User: A tryptophan sits on one helix of this site, near a histidine and a tyrosine, with several arginines around them. The target is a putative transcriptional repressor from a viral metagenome, and the binder is a 92-residue minibinder.

Target: MDLNAVKKGRRKVKVGDAPTKRQLHVLQYIWRRCEQGWPPTLAEIGTSCYPSAKEESSRQSARHCVYWLEKKGLLQRSPRIARGLKLTARGLAACQKEIT

Starting binder: GLPNLKPVKLSKKEAKIIIKHMIEDQEDEPEIKKALKAILKAKKTSEKKLIKKLKILYEYYESEETFAKIIVAYLILAKGKPAVIYVPVDDV

Model: Every structure and binding change here comes from computation, with no lab measurement behind it. Mutations are always in the binder, and each candidate builds on the current lead, initially the starting binder.

User: Binder I17, in the first helix, rests against target A53 and S57. With I17→G, which direction would binding move?

Model: Downward, the prediction says. Glycine keeps no lasting target contact, and it probably both empties that patch and loosens the helix.

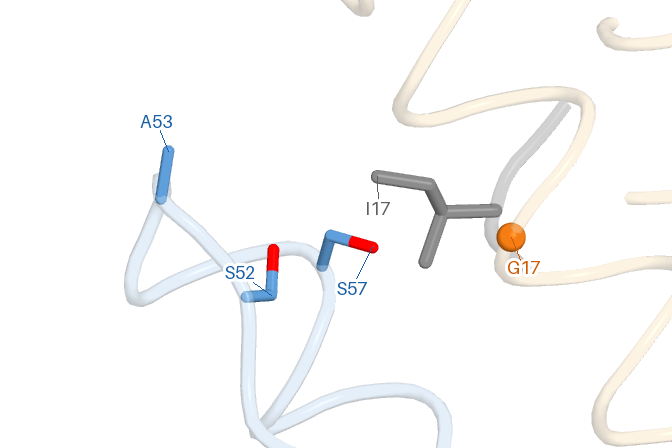
I17→G near target S52, A53 and S57, with the old side chain gray, the new one orange and target residues blue. These views use one predicted model apiece and draw its polar contacts as dashes; the text counts only contacts that most of the models share.

User: L2, in the binder's opening loop, grazes target R80. Is binding better after L2→F, or not?

Model: Not better; it is predicted to be unchanged. The phenylalanine finds no stable partner, so this position seems peripheral.

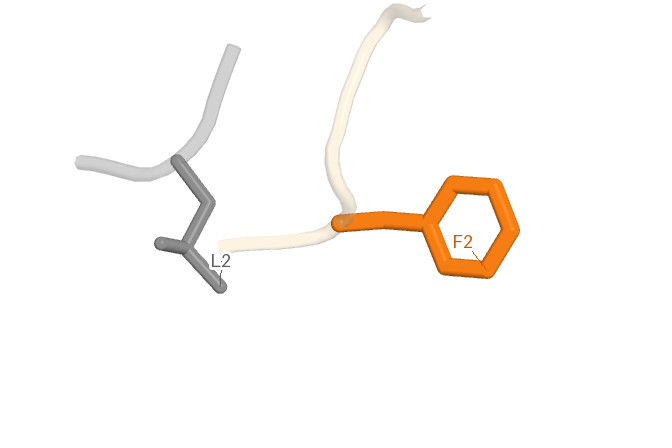
L2→F, with the old binder overlaid on the new pose and no target residue close enough to draw.

User: Binder E14 lies against target S57, while P3 and Q26 have no persistent contacts. True or false: P3→N + E14→D + Q26→E binds less tightly than the current lead.

Model: True, as modelled. D14 still meets S57, N3 stays unengaged and E26 hydrogen-bonds to target W68, but binder E27 loses its salt bridge to target K72. Extra charge may unsettle this acidic loop, though no single mutation can be blamed.

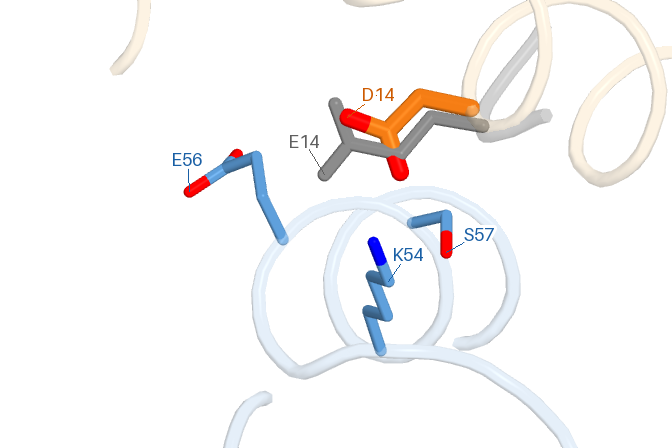
E14→D with target K54, E56 and S57.

User: Binder E29, in that loop, touches target R11 and hydrogen-bonds to its backbone. Which way does E29→Q send binding?

Model: Sharply upward in the prediction, and this becomes the current lead. Glutamine keeps the backbone bond and adds contact with target R10, while binder D25 moves from target R22 to W68. Giving up an acid beside arginines looks costly, but a neutral amide of the same length may relieve repulsion among the loop's acids.

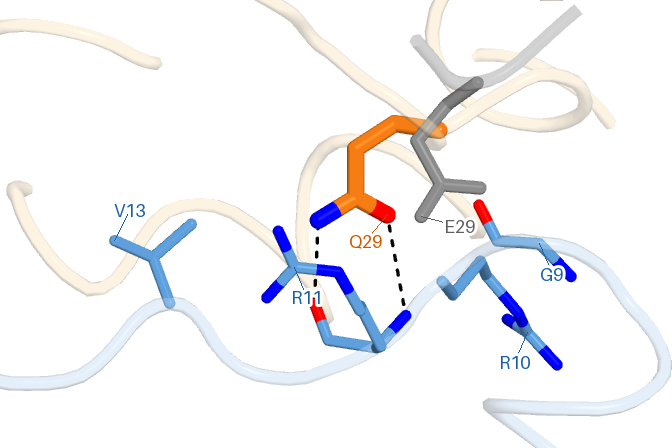
E29→Q with target G9, R10, R11 and V13.

User: I76, in the binder's fourth helix, has no regular contact with the target. Does I76→V improve binding?

Model: No, predicted binding is worse. Valine makes no contact either, and binder K69 leaves target Q60. The smaller side chain may weaken the binder's internal packing.

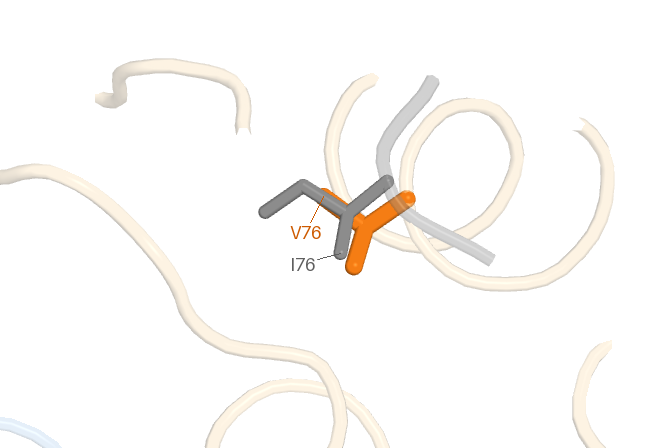
I76→V, with no target residue near enough to show.

User: Binder Q29 touches target R10 and R11 and bonds to the R11 backbone. True or false: Q29→Y weakens binding.

Model: True, and the computed drop is large. Tyrosine still leans on R11 but loses the hydrogen bond and R10, and binder D25 lets go of target Q23 and W68. The ring probably cannot reproduce the amide's geometry.

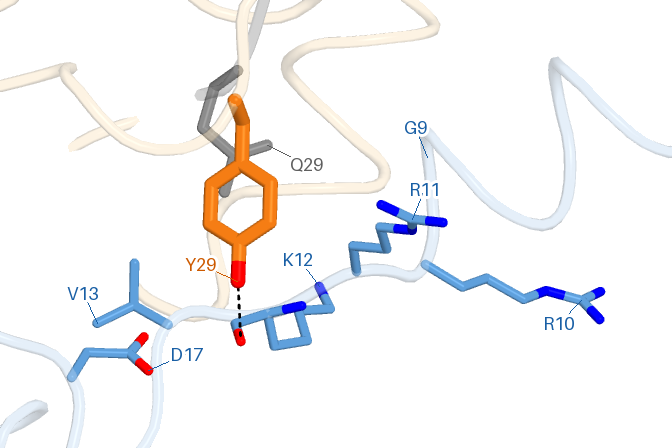
Q29→Y beside target G9 through V13 and D17.

User: Binder D25 contacts target W68, and its backbone bonds to target Q23. Where does binding go with D25→S?

Model: Steeply downward, by prediction, with no reliable placement of the binder. Serine could make the same backbone bond, so aspartate's charge or reach probably matters.

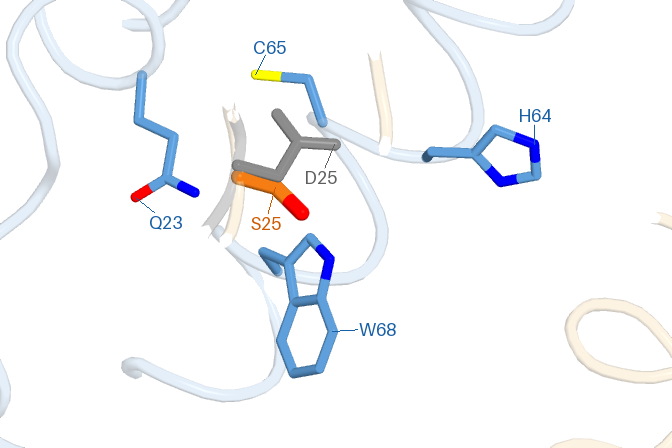
D25→S overlaid on the earlier pose, with target Q23, H64, C65 and W68.

User: Binder M22, S63 and I85 sit against target H64, Y67 and Q60, respectively. Is binding better after M22→E + S63→G + I85→F?

Model: No, it is expected to be far worse, and the complex is too uncertain to read. All these mutations face the same target helix, and their effects cannot be separated.

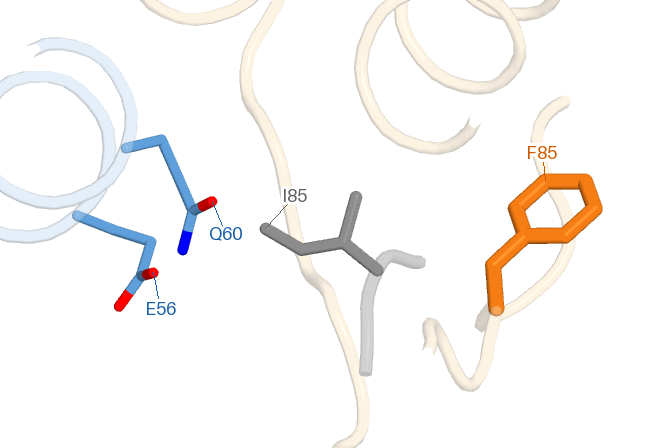
I85→F overlaid on the earlier pose, with target E56 and Q60.

User: D91, in the binder's tail, forms salt bridges with target R59 and R63. True or false: D91→Y binds less tightly.

Model: False; predicted binding is roughly equal. Tyrosine only brushes those arginines and target R77. The bridges may be too exposed to be worth much, or new contacts, such as binder V87 with target E56, may compensate.

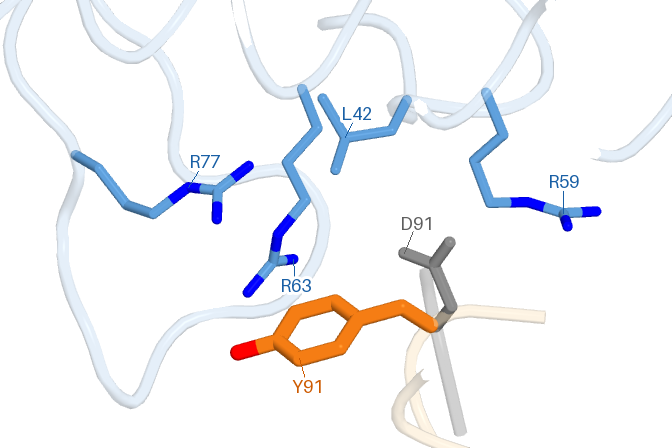
D91→Y with target L42, R59, R63 and R77.

User: E31, in the binder's second helix, lies along target K8, G9 and R10, forming a salt bridge with R10. Which direction does E31→T take binding?

Model: Probably nowhere; the prediction stays flat. T31 hydrogen-bonds to the backbone of K8 and G9, which may offset the lost bridge.

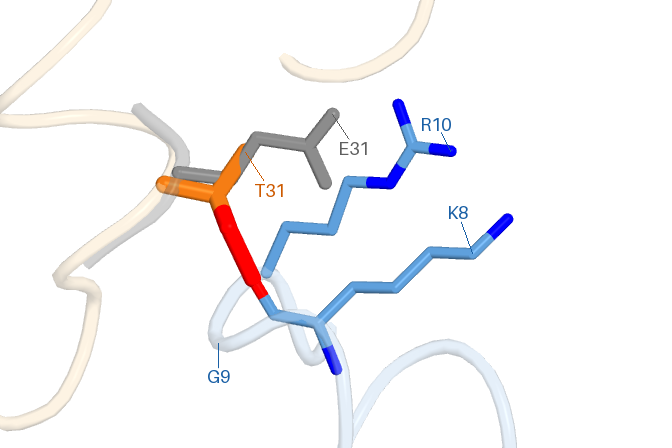
E31→T with target K8, G9 and R10.

User: Besides E31 on that loop, binder Y61 contacts target W68, and binder V87 skims target E56 and Q60. Does E31→A + Y61→V + V87→A bind better?

Model: No, far worse in the model, which finds no trustworthy arrangement. Removing the aromatic partner of W68 is a plausible cause, but it is not tested alone.

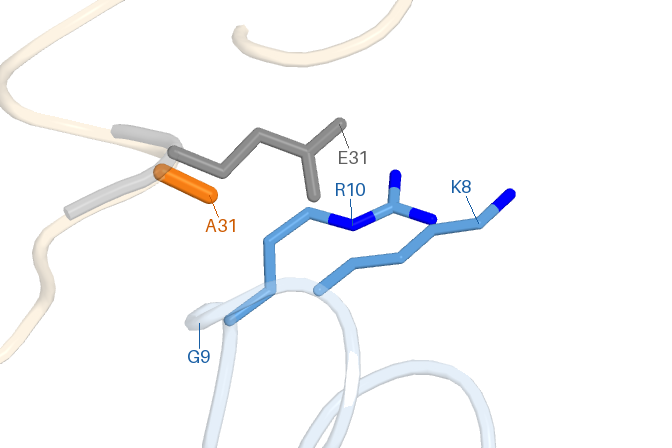
E31→A overlaid on the earlier pose, with target K8, G9 and R10.

User: Binder D28 grazes target G9, Q29 holds target R10 and R11, and I85 meets target Q60. True or false: D28→N + Q29→N + I85→N lowers binding.

Model: True, by a wide predicted margin. N28 disengages and N85 hardly reaches Q60, yet N29 keeps the R11 backbone bond. That bond is apparently no guarantee; the shorter amide or either other mutation could be responsible.

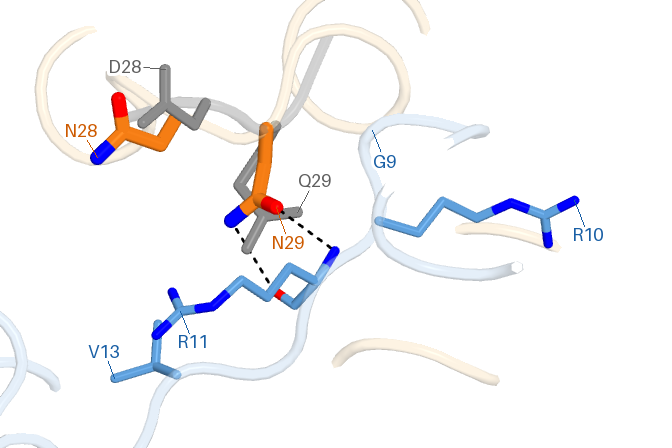
Q29→N and D28→N with target G9, R10, R11 and V13.

User: Binder E24 and E31 form salt bridges with target R22 and R10, respectively, and binder I56 just reaches R10. Which way does binding move with E24→H + E31→K + I56→E?

Model: Upward, as computed, making this the current lead. Both bridges go: H24 merely brushes R22, K31 rests on target G9, and binder E56 remains marginal at R10. The binder shifts, its K6 pairing with target E56 and its D25 backbone bonding to target T20. The gain may come from this repositioning, with no mutation singled out.

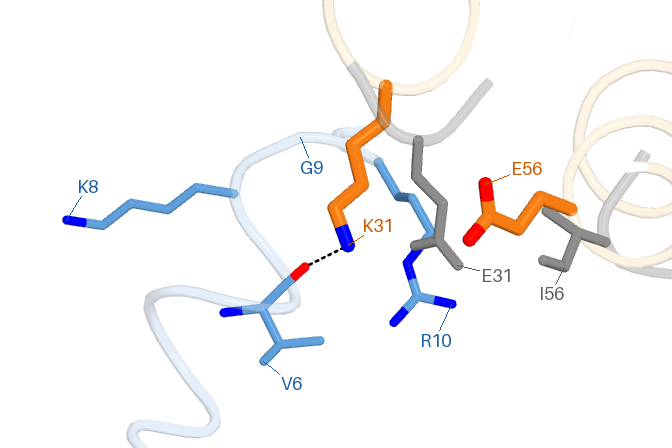
E31→K and I56→E with target V6, K8, G9 and R10.

User: Binder I18 nestles against target S57 and Q60. Is I18→L an improvement?

Model: No, predicted binding is much worse, and no dependable pose emerges. Leucine is the same size but branches farther from the backbone, so this spot probably selects for shape.

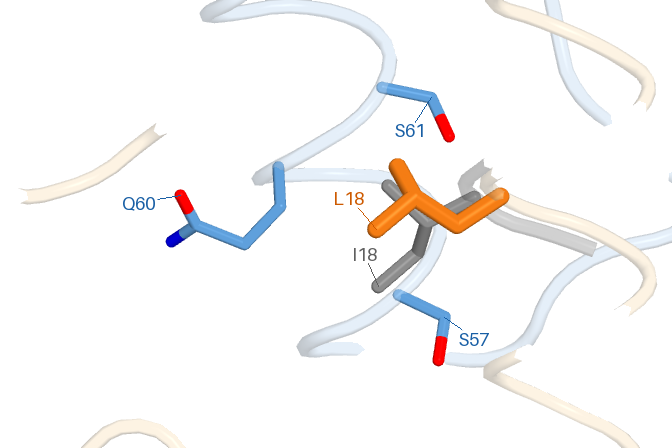
I18→L overlaid on the earlier pose, with target S57, Q60 and S61.

User: Binder K6 pairs with target E56, close to the like-charged target R59. Binder K31 touches target G9, and the binder's own E56 grazes target R10. True or false: K6→R + K31→E + E56→I binds less tightly.

Model: True, according to the prediction. R6 behaves like the lysine, I56 stays marginal and E31 regains the R10 bridge, but binder M22 loses target H64, and D25 loses target T20 and Y50. Those central contacts may outweigh the bridge.

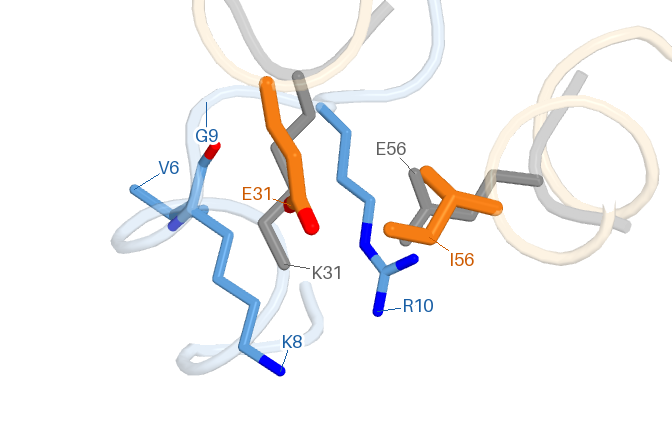
K31→E and E56→I with target V6, K8, G9 and R10.

User: Binder H24 has only slight contact with target R22. Where would H24→E move binding?

Model: Nowhere much, as modelled. The R22 salt bridge returns, while binder D25 loses its bonds to target T20 and Y50, perhaps an even trade. Histidine therefore seems unnecessary for the earlier gain.

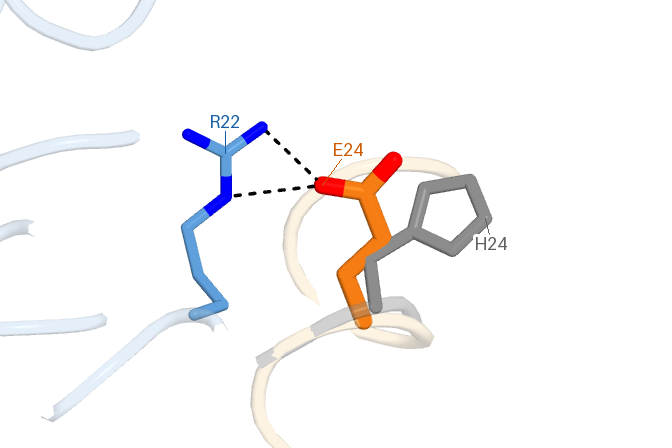
H24→E with target R22.

User: Binder D25 bonds to target Y50 and H64, and through its backbone to T20 and Q23. Binder Q29 bonds to the target R11 backbone, and Y60 touches target W68. Is binding better after D25→F + Q29→D + Y60→I?

Model: No, it is predicted to be far worse, with no credible docking. Phenylalanine cannot supply aspartate's side-chain hydrogen bonds, which fits the serine result, though the other mutations may contribute.

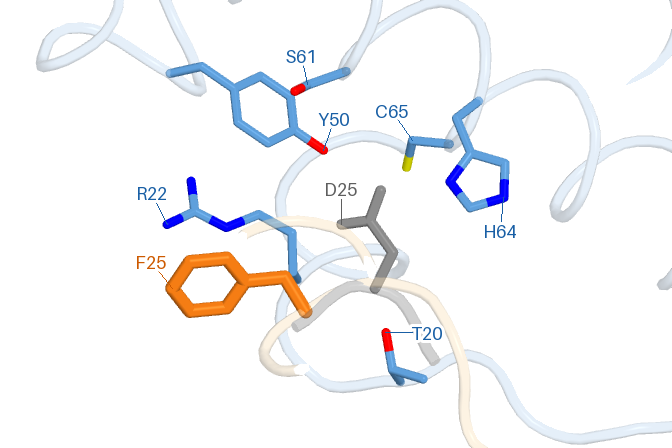
D25→F overlaid on the earlier pose, with target T20, R22, Y50, S61, H64 and C65.

User: Binder Y60 contacts target W68, V89 bonds through its backbone to target R59, and V92 touches target R77. True or false: Y60→F + V89→W + V92→F weakens binding.

Model: False; computed binding is about level. F60 keeps W68 and adds target V13, and F92 settles among target L42, V66, R77 and L85, but W89 loses contact. The gains and the loss may cancel.

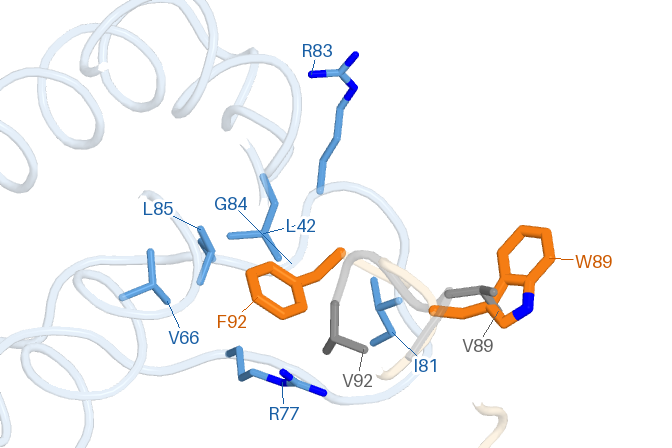
V92→F and V89→W with target L42, V66, R77, I81, R83, G84 and L85.

User: Which design comes out best, and what does this target want?

Model: The best carries E24→H + E29→Q + E31→K + I56→E. It has a confidently modelled interface and is predicted to bind far better than the start.

Final binder: GLPNLKPVKLSKKEAKIIIKHMIHDQEDQPKIKKALKAILKAKKTSEKKLIKKLKELYEYYESEETFAKIIVAYLILAKGKPAVIYVPVDDV

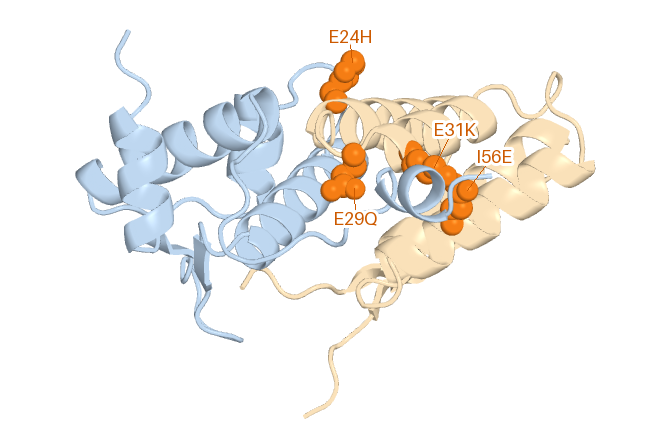
The final complex, with the target pale blue, the binder pale orange and side chains that differ from the start as orange spheres.

The predictions favor a close fit along the binder's first helix: a hydrophobic side chain at 17 against target A53, isoleucine at 18 against target S57 and Q60, and aspartate at 25 bonding to target Y50 and H64. In the next loop they favor glutamine at 29, bonded to the target R11 backbone. The best design also sets H21 against target Y50 and S61, M22 against target H64, and aromatics at 60 and 61 against target W68, although none is tested alone.

Binder positions 2, 24, 31 and 91 tolerate the single substitutions tried, and salt bridges to the target's arginines are a poor guide to predicted binding. The changes to avoid are glycine at 17, leucine at 18, serine at 25, tyrosine or the original glutamate at 29, and trimming I76, even though it has no steady contact with the target.